# Fitting a minibinder to a NUDIX protein

How can a small helical protein cover a surface that is both oily and highly charged? The site on this target, a NUDIX domain-containing protein from Parvibaculaceae, mixes aromatic rings with arginines and glutamates. Burying the rings is generally favorable, but taking water away from a charge is costly unless a partner replaces it.

All structures and binding outcomes here are computed predictions, with no measurement behind them.

Target sequence: MQDGGAADGPVPRRSARVILLDPAGRVLLLRFRLTRGGRPFEFWATPGGGVEPGEGDQDAALRELDEELGLAVPLTGPVHYFESTFEVDGRHWFGQDVFFSASCASDAPRFIGGTEPEERAALQEMRWWTVPALEKTADSVYPPDLARVVRRLTS

Starting binder, 66 residues: MDLNLQEPIDAMSPEEVYAFVMFLRQIAKPRVKKWLKENGPNSSDEEYQEAKAEIQLEKLKEELAR

Each mutant carries two binder mutations and is compared with the running best, initially the starting design.

## Are E to D at position 16 and R to K at position 31 worth making?

Probably not; binding is predicted to fall sharply. Binder E16 originally rests against target F86, while R31 forms a salt bridge with target E52. Both replacements keep the charge but shorten the reach, which may matter, though the mutant cannot be placed reliably enough to tell.

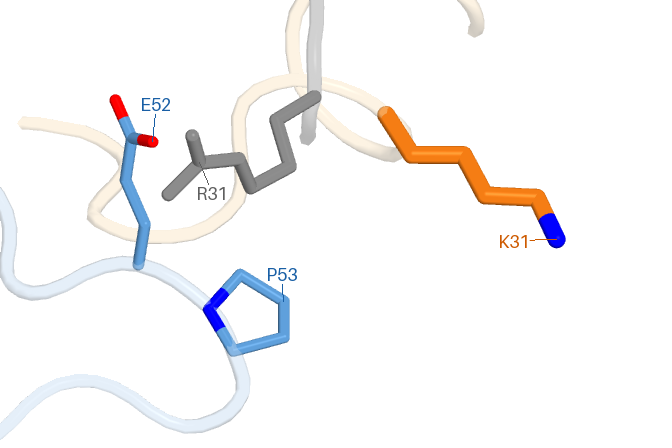
R to K at position 31, overlaid on the earlier pose near target E52 and P53, with the old side chain gray, the new orange and target residues blue. The close-ups each come from a single predicted structure, whose polar contacts are dashed; the text counts only contacts that most of the models share.

## Does binding rise after M to H at position 22 and E to Q at position 54?

No, predicted binding falls. Binder M22, in helix 2, nestles against target R17, F32 and F43, whereas position 54 has no lasting contact. Polar histidine may suit that patch less well than flexible methionine, but the new pose is uncertain.

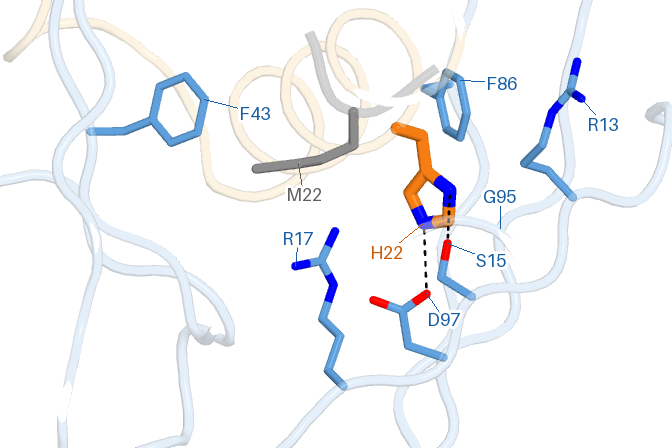
M to H at position 22, among target R17, F43, F86 and D97.

## Are G to A at position 40 and L to R at position 57 bad news?

Yes, the prediction is weaker binding. Binder G40 sits in a loop with no steady partner, and L57 only grazes target H92. With no dependable pose for the mutant, the contacts leave the decline unexplained.

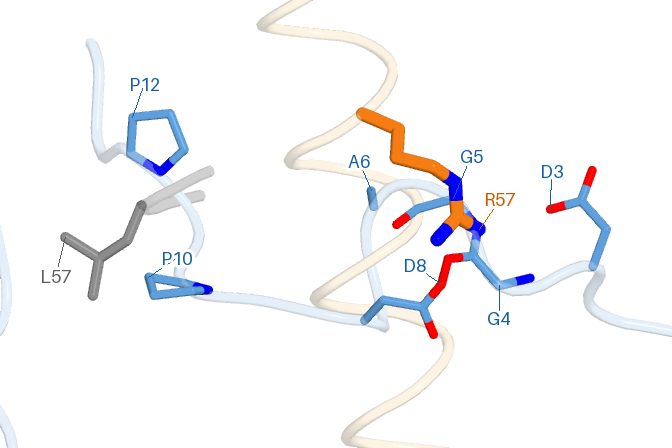
L to R at position 57, overlaid on the earlier pose near target D8, P10 and P12.

## Is binding poorer with M to Y at position 22 and R to H at position 31?

Yes, it is predicted to be much poorer, and no clear pose emerges. Tyrosine may be too bulky for methionine's place against target R17, F32 and F43. Histidine, usually neutral, is also an unlikely substitute in the salt bridge to target E52.

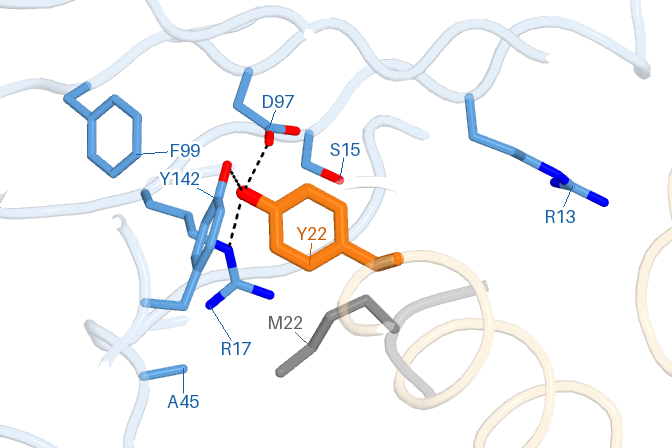
M to Y at position 22, among target R17, A45, D97 and Y142.

## Do A to S at position 11 and Y to F at position 48 enhance binding?

Yes, they enhance predicted binding, and this mutant becomes the running best. Helix 1 gains a hydroxyl and helix 3 loses one, yet neither position holds a steady target contact before or after. The binder shifts and its F23 meets target W93, so the benefit may come indirectly, through aromatic packing.

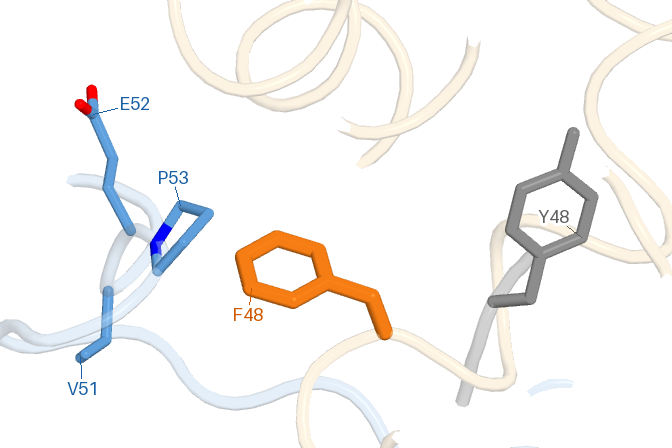
Y to F at position 48, with the old binder overlaid on the new pose near target V51, E52 and P53.

## Should we expect a boost from P to I at position 8 and Q to E at position 49?

Yes, a large boost is predicted, and both mutations carry forward. Binder I8 packs against target V88, where proline had no stable contact; position 49 has none either way. In the shifted pose, binder Q6 and D10 hydrogen-bond to the backbone of target T35 and G37, although contacts with target A45 and E119 are lost. Isoleucine supplies a branched hydrophobic side chain and the backbone NH that proline lacks, which may help seat helix 1, but its effect is not isolated.

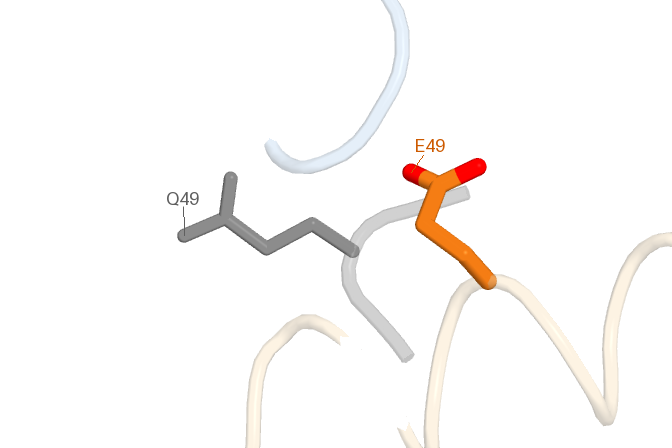
Q to E at position 49, with the old binder overlaid on the new pose and no target residue close enough to draw.

## Is it worth trying R to Y at position 25 and D to Y at position 45?

Probably not; a loss of binding is predicted. Binder R25 and D45 form salt bridges with target E68 and R120, respectively. Both tyrosines instead hydrogen-bond to target R33, and helix 1 loses its bonds to target T35 and G37. The new contacts, including a salt bridge from binder E49 to target R33, apparently fail to compensate.

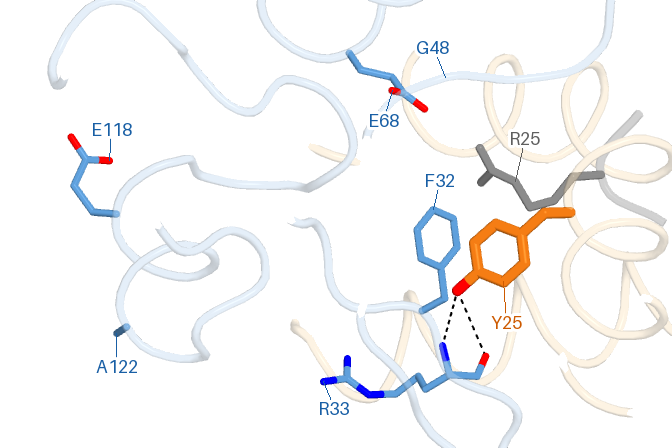
R to Y at position 25, near target F32, R33 and E68.

## Does binding go up with L to E at position 36 and L to V at position 64?

No, predicted binding stays about level, so the running best stands. Position 36 gives up its packing on target P117. At position 64, the smaller valine still touches target D89, swaps packing on target R91 for a backbone hydrogen bond, and reaches target W93. Gains and losses may cancel.

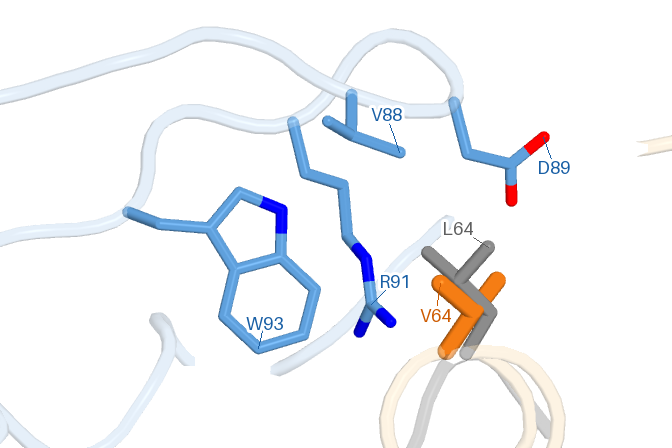
L to V at position 64, beside target D89, R91 and W93.

## Do E to D at position 15 and K to M at position 33 spell trouble?

Yes, modeled binding drops steeply. Binder E15 lies across target F82, S84 and Y142, but the shorter aspartate holds only the last, suggesting that length matters even when charge is preserved. Neutral methionine also forfeits the salt bridge from binder K33 to target E67.

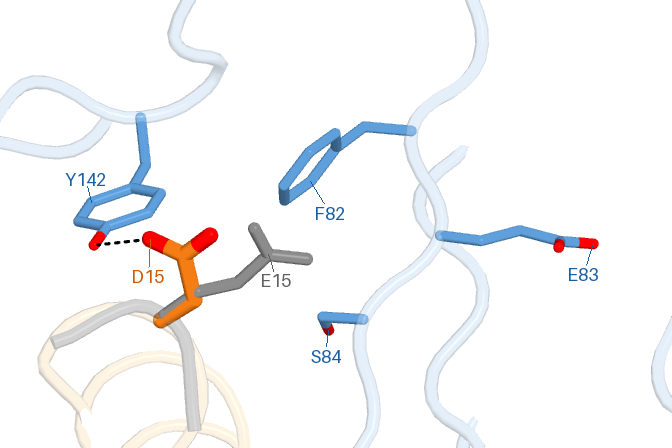
E to D at position 15, beside target F82, S84 and Y142.

## Would Y to L at position 18 and K to I at position 33 weaken binding?

Yes, severely, according to the prediction. Binder Y18 hydrogen-bonds to target R17 and D97 while packing among target F43, F82 and Y142. Leucine's side chain cannot make those bonds, nor can isoleucine form the salt bridge to target E67. Either loss could matter, though there is no trustworthy pose to check.

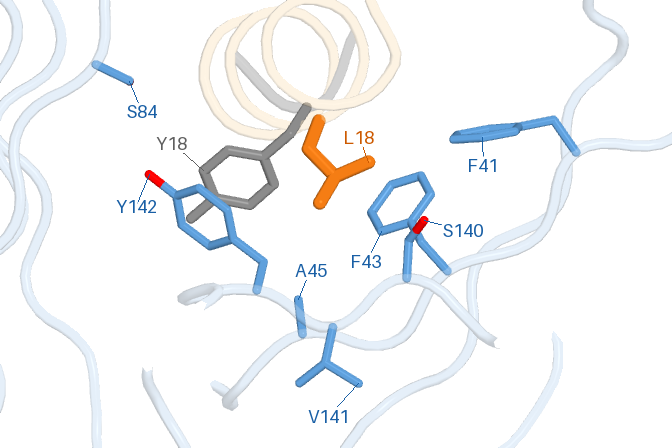
Y to L at position 18, among target F41, F43 and Y142.

## Do E to H at position 15 and L to D at position 36 improve binding?

No, they greatly reduce predicted binding. Histidine keeps packing on target Y142 but loses glutamate's other contacts. Position 36 trades packing on target P117 for a salt bridge with target R13, while binder E63 loses its own bridge to that arginine, so the new pairing may add little.

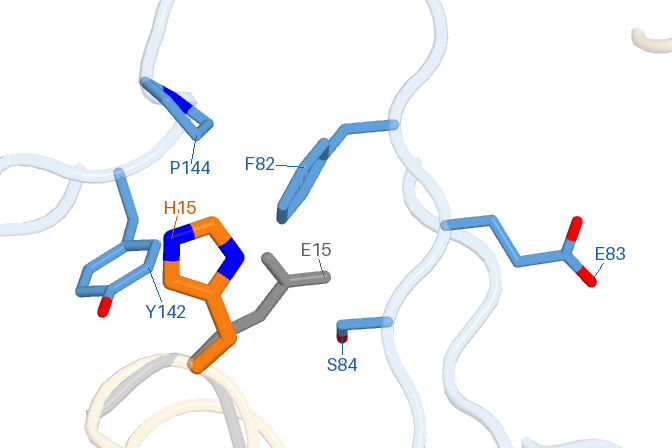
E to H at position 15, near target F82, S84 and Y142.

## Is a boost likely from E to S at position 15 and E to Q at position 63?

No, expect a decline. Serine keeps the backbone hydrogen bond to target Y142 but seems too small to reproduce glutamate's packing. Neutral Q63 loses the binder's salt bridge to target R13 and the backbone bond to target R91, and neighboring binder L64 loses its packing too.

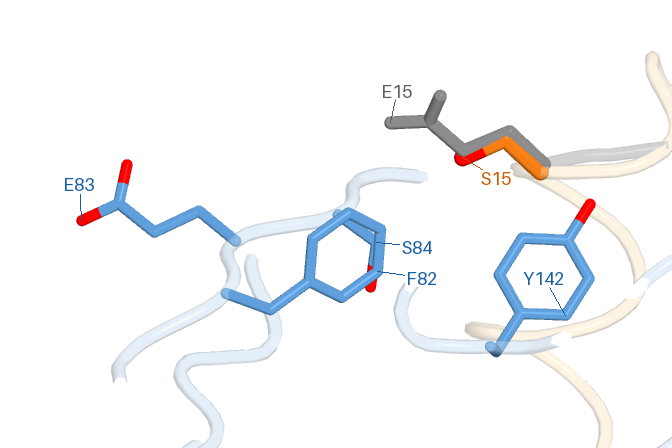
E to S at position 15, beside target F82, S84 and Y142.

## Would S to Y at position 13 and F to Y at position 48 pay off?

Probably not; binding is expected to weaken. Position 13 only brushes target R36 with either side chain. In the running best, binder F48 now touches target A121, and that contact disappears with tyrosine. The shifted pose also separates binder E15 from target F82, which may contribute.

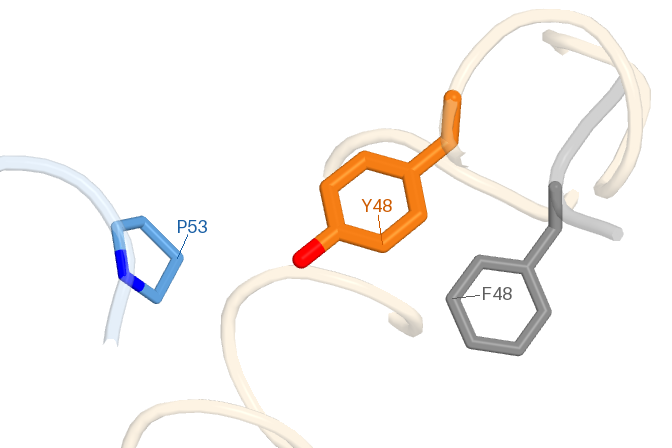
F to Y at position 48, with the old binder overlaid on the new pose near target P53.

## Does binding increase after Y to L at position 18 and S to G at position 44?

No, computed binding plunges, and the pose is unresolved. Binder S44 only skims target R120, whereas Y18 bonds to target R17 and D97. Both mutants with leucine at position 18 fare very badly, which points to the missing tyrosine without isolating it.

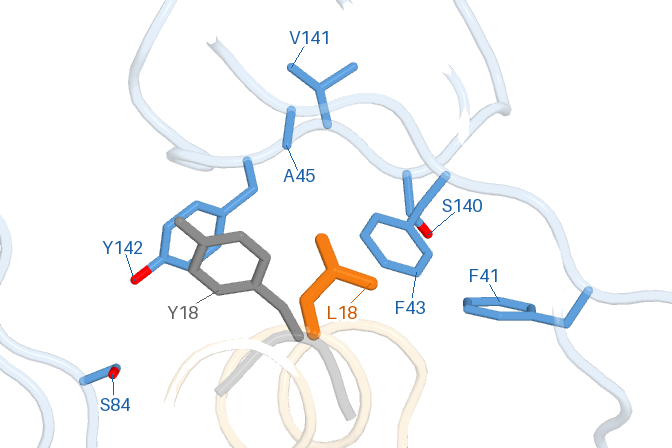
Y to L at position 18, near target F43, A45 and Y142.

## Are P to E at position 14 and M to F at position 22 bad for binding?

Yes, a large loss is predicted. Phenylalanine keeps methionine's partners and adds target A45 and Y142. Binder E14 gains a hydrogen bond to target S140 but loses proline's packing on target R36, and positions 14 and 15 both lose their backbone bonds to target Y142. Disturbing the start of helix 2 may outweigh the extra packing.

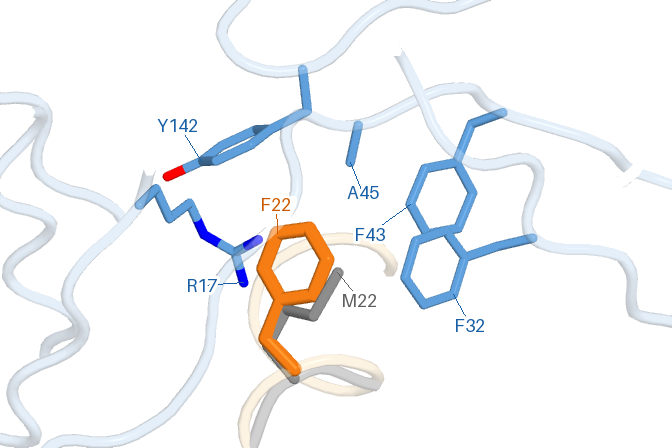
M to F at position 22, among target R17, F32, F43, A45 and Y142.

## Is binding weaker with I to P at position 8 and S to A at position 11?

Yes, it is predicted to be far weaker, with no reliable pose. These reversions remove the isoleucine that meets target V88 and a serine with no steady contact. The result fits a role for binder I8 in seating helix 1, although position 11 may share responsibility.

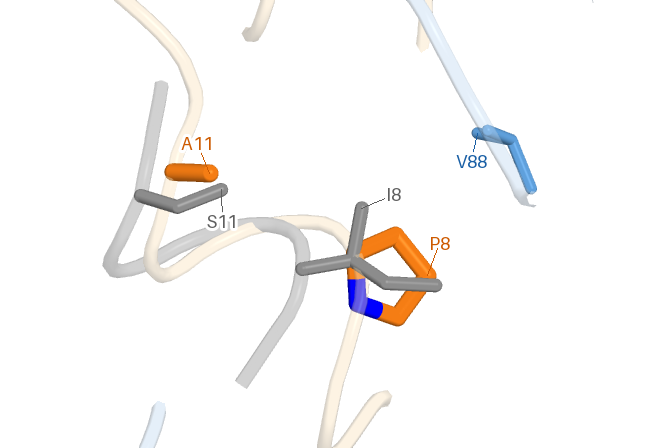
I to P at position 8 and S to A at position 11, with target V88.

## Do S to V at position 13 and F to L at position 48 strengthen binding?

No, they lower modeled binding. Valine, like serine, hardly reaches target R36, and leucine loses phenylalanine's contact with target A121. Hydrophobicity alone may be insufficient at position 48, though the binder also shifts and its P14 loses the backbone bond to target Y142.

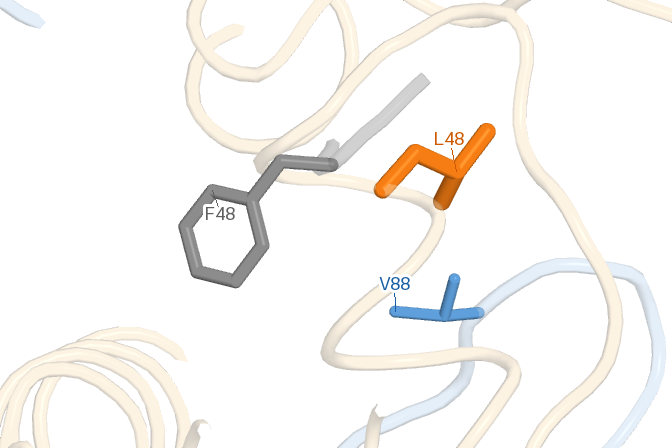
F to L at position 48, with the old binder overlaid on the new pose near target V88.

## Can we expect a gain from I to H at position 9 and F to Y at position 48?

No, expect a steep decline. Binder I9 packs against target L34 and R36; histidine keeps the first and exchanges the second for target F41. Helix 1 loses its hydrogen bonds to target T35 and G37, and tyrosine again misses target A121. A poorly seated helix 1 plausibly adds to the cost.

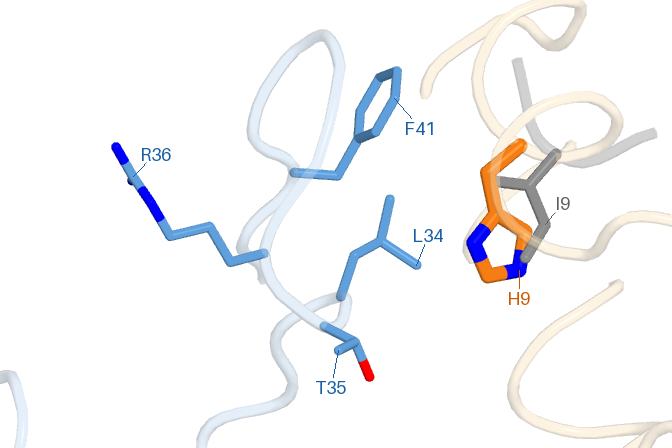
I to H at position 9, beside target L34, T35, R36 and F41.

## The overall best design

The best design combines P to I at position 8, A to S at position 11, Y to F at position 48 and Q to E at position 49. Its interface is modeled with confidence, and it is predicted to bind far better than the start.

Final sequence: MDLNLQEIIDSMSPEEVYAFVMFLRQIAKPRVKKWLKENGPNSSDEEFEEAKAEIQLEKLKEELAR

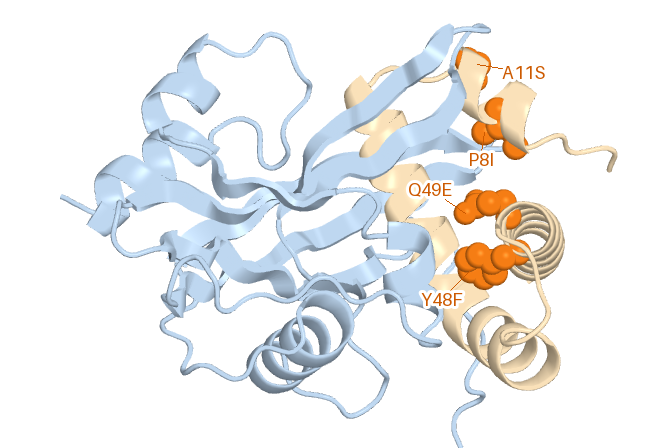
The final complex, with the target pale blue, the binder pale orange and the side chains that differ from the start as orange spheres.

## What this target wants from a binder

The predictions favor a core built on binder helix 2. Position 18 suits tyrosine, whose ring fits among target aromatics while its hydroxyl can bond to target R17 and D97. Position 22 suits flexible methionine; mutants with H, Y or F there all fall behind. At the helix's start, P14 and a long E15 are favored against target Y142.

Around that core, the predictions favor hydrophobic isoleucines at binder positions 8 and 9, facing target V88 and L34, and phenylalanine at position 48, facing target A121. They also favor keeping complementary charges: binder R25, K29 and K33 against the target's E64, E67 and E68 cluster, and binder D45 and E63 against target R120 and R13.

Because the mutations come in pairs, these individual preferences remain inferences. Together, the predictions argue against shortening position 15, removing the tyrosine at 18, putting a ring at 22, or giving up established salt bridges and backbone hydrogen bonds for extra packing.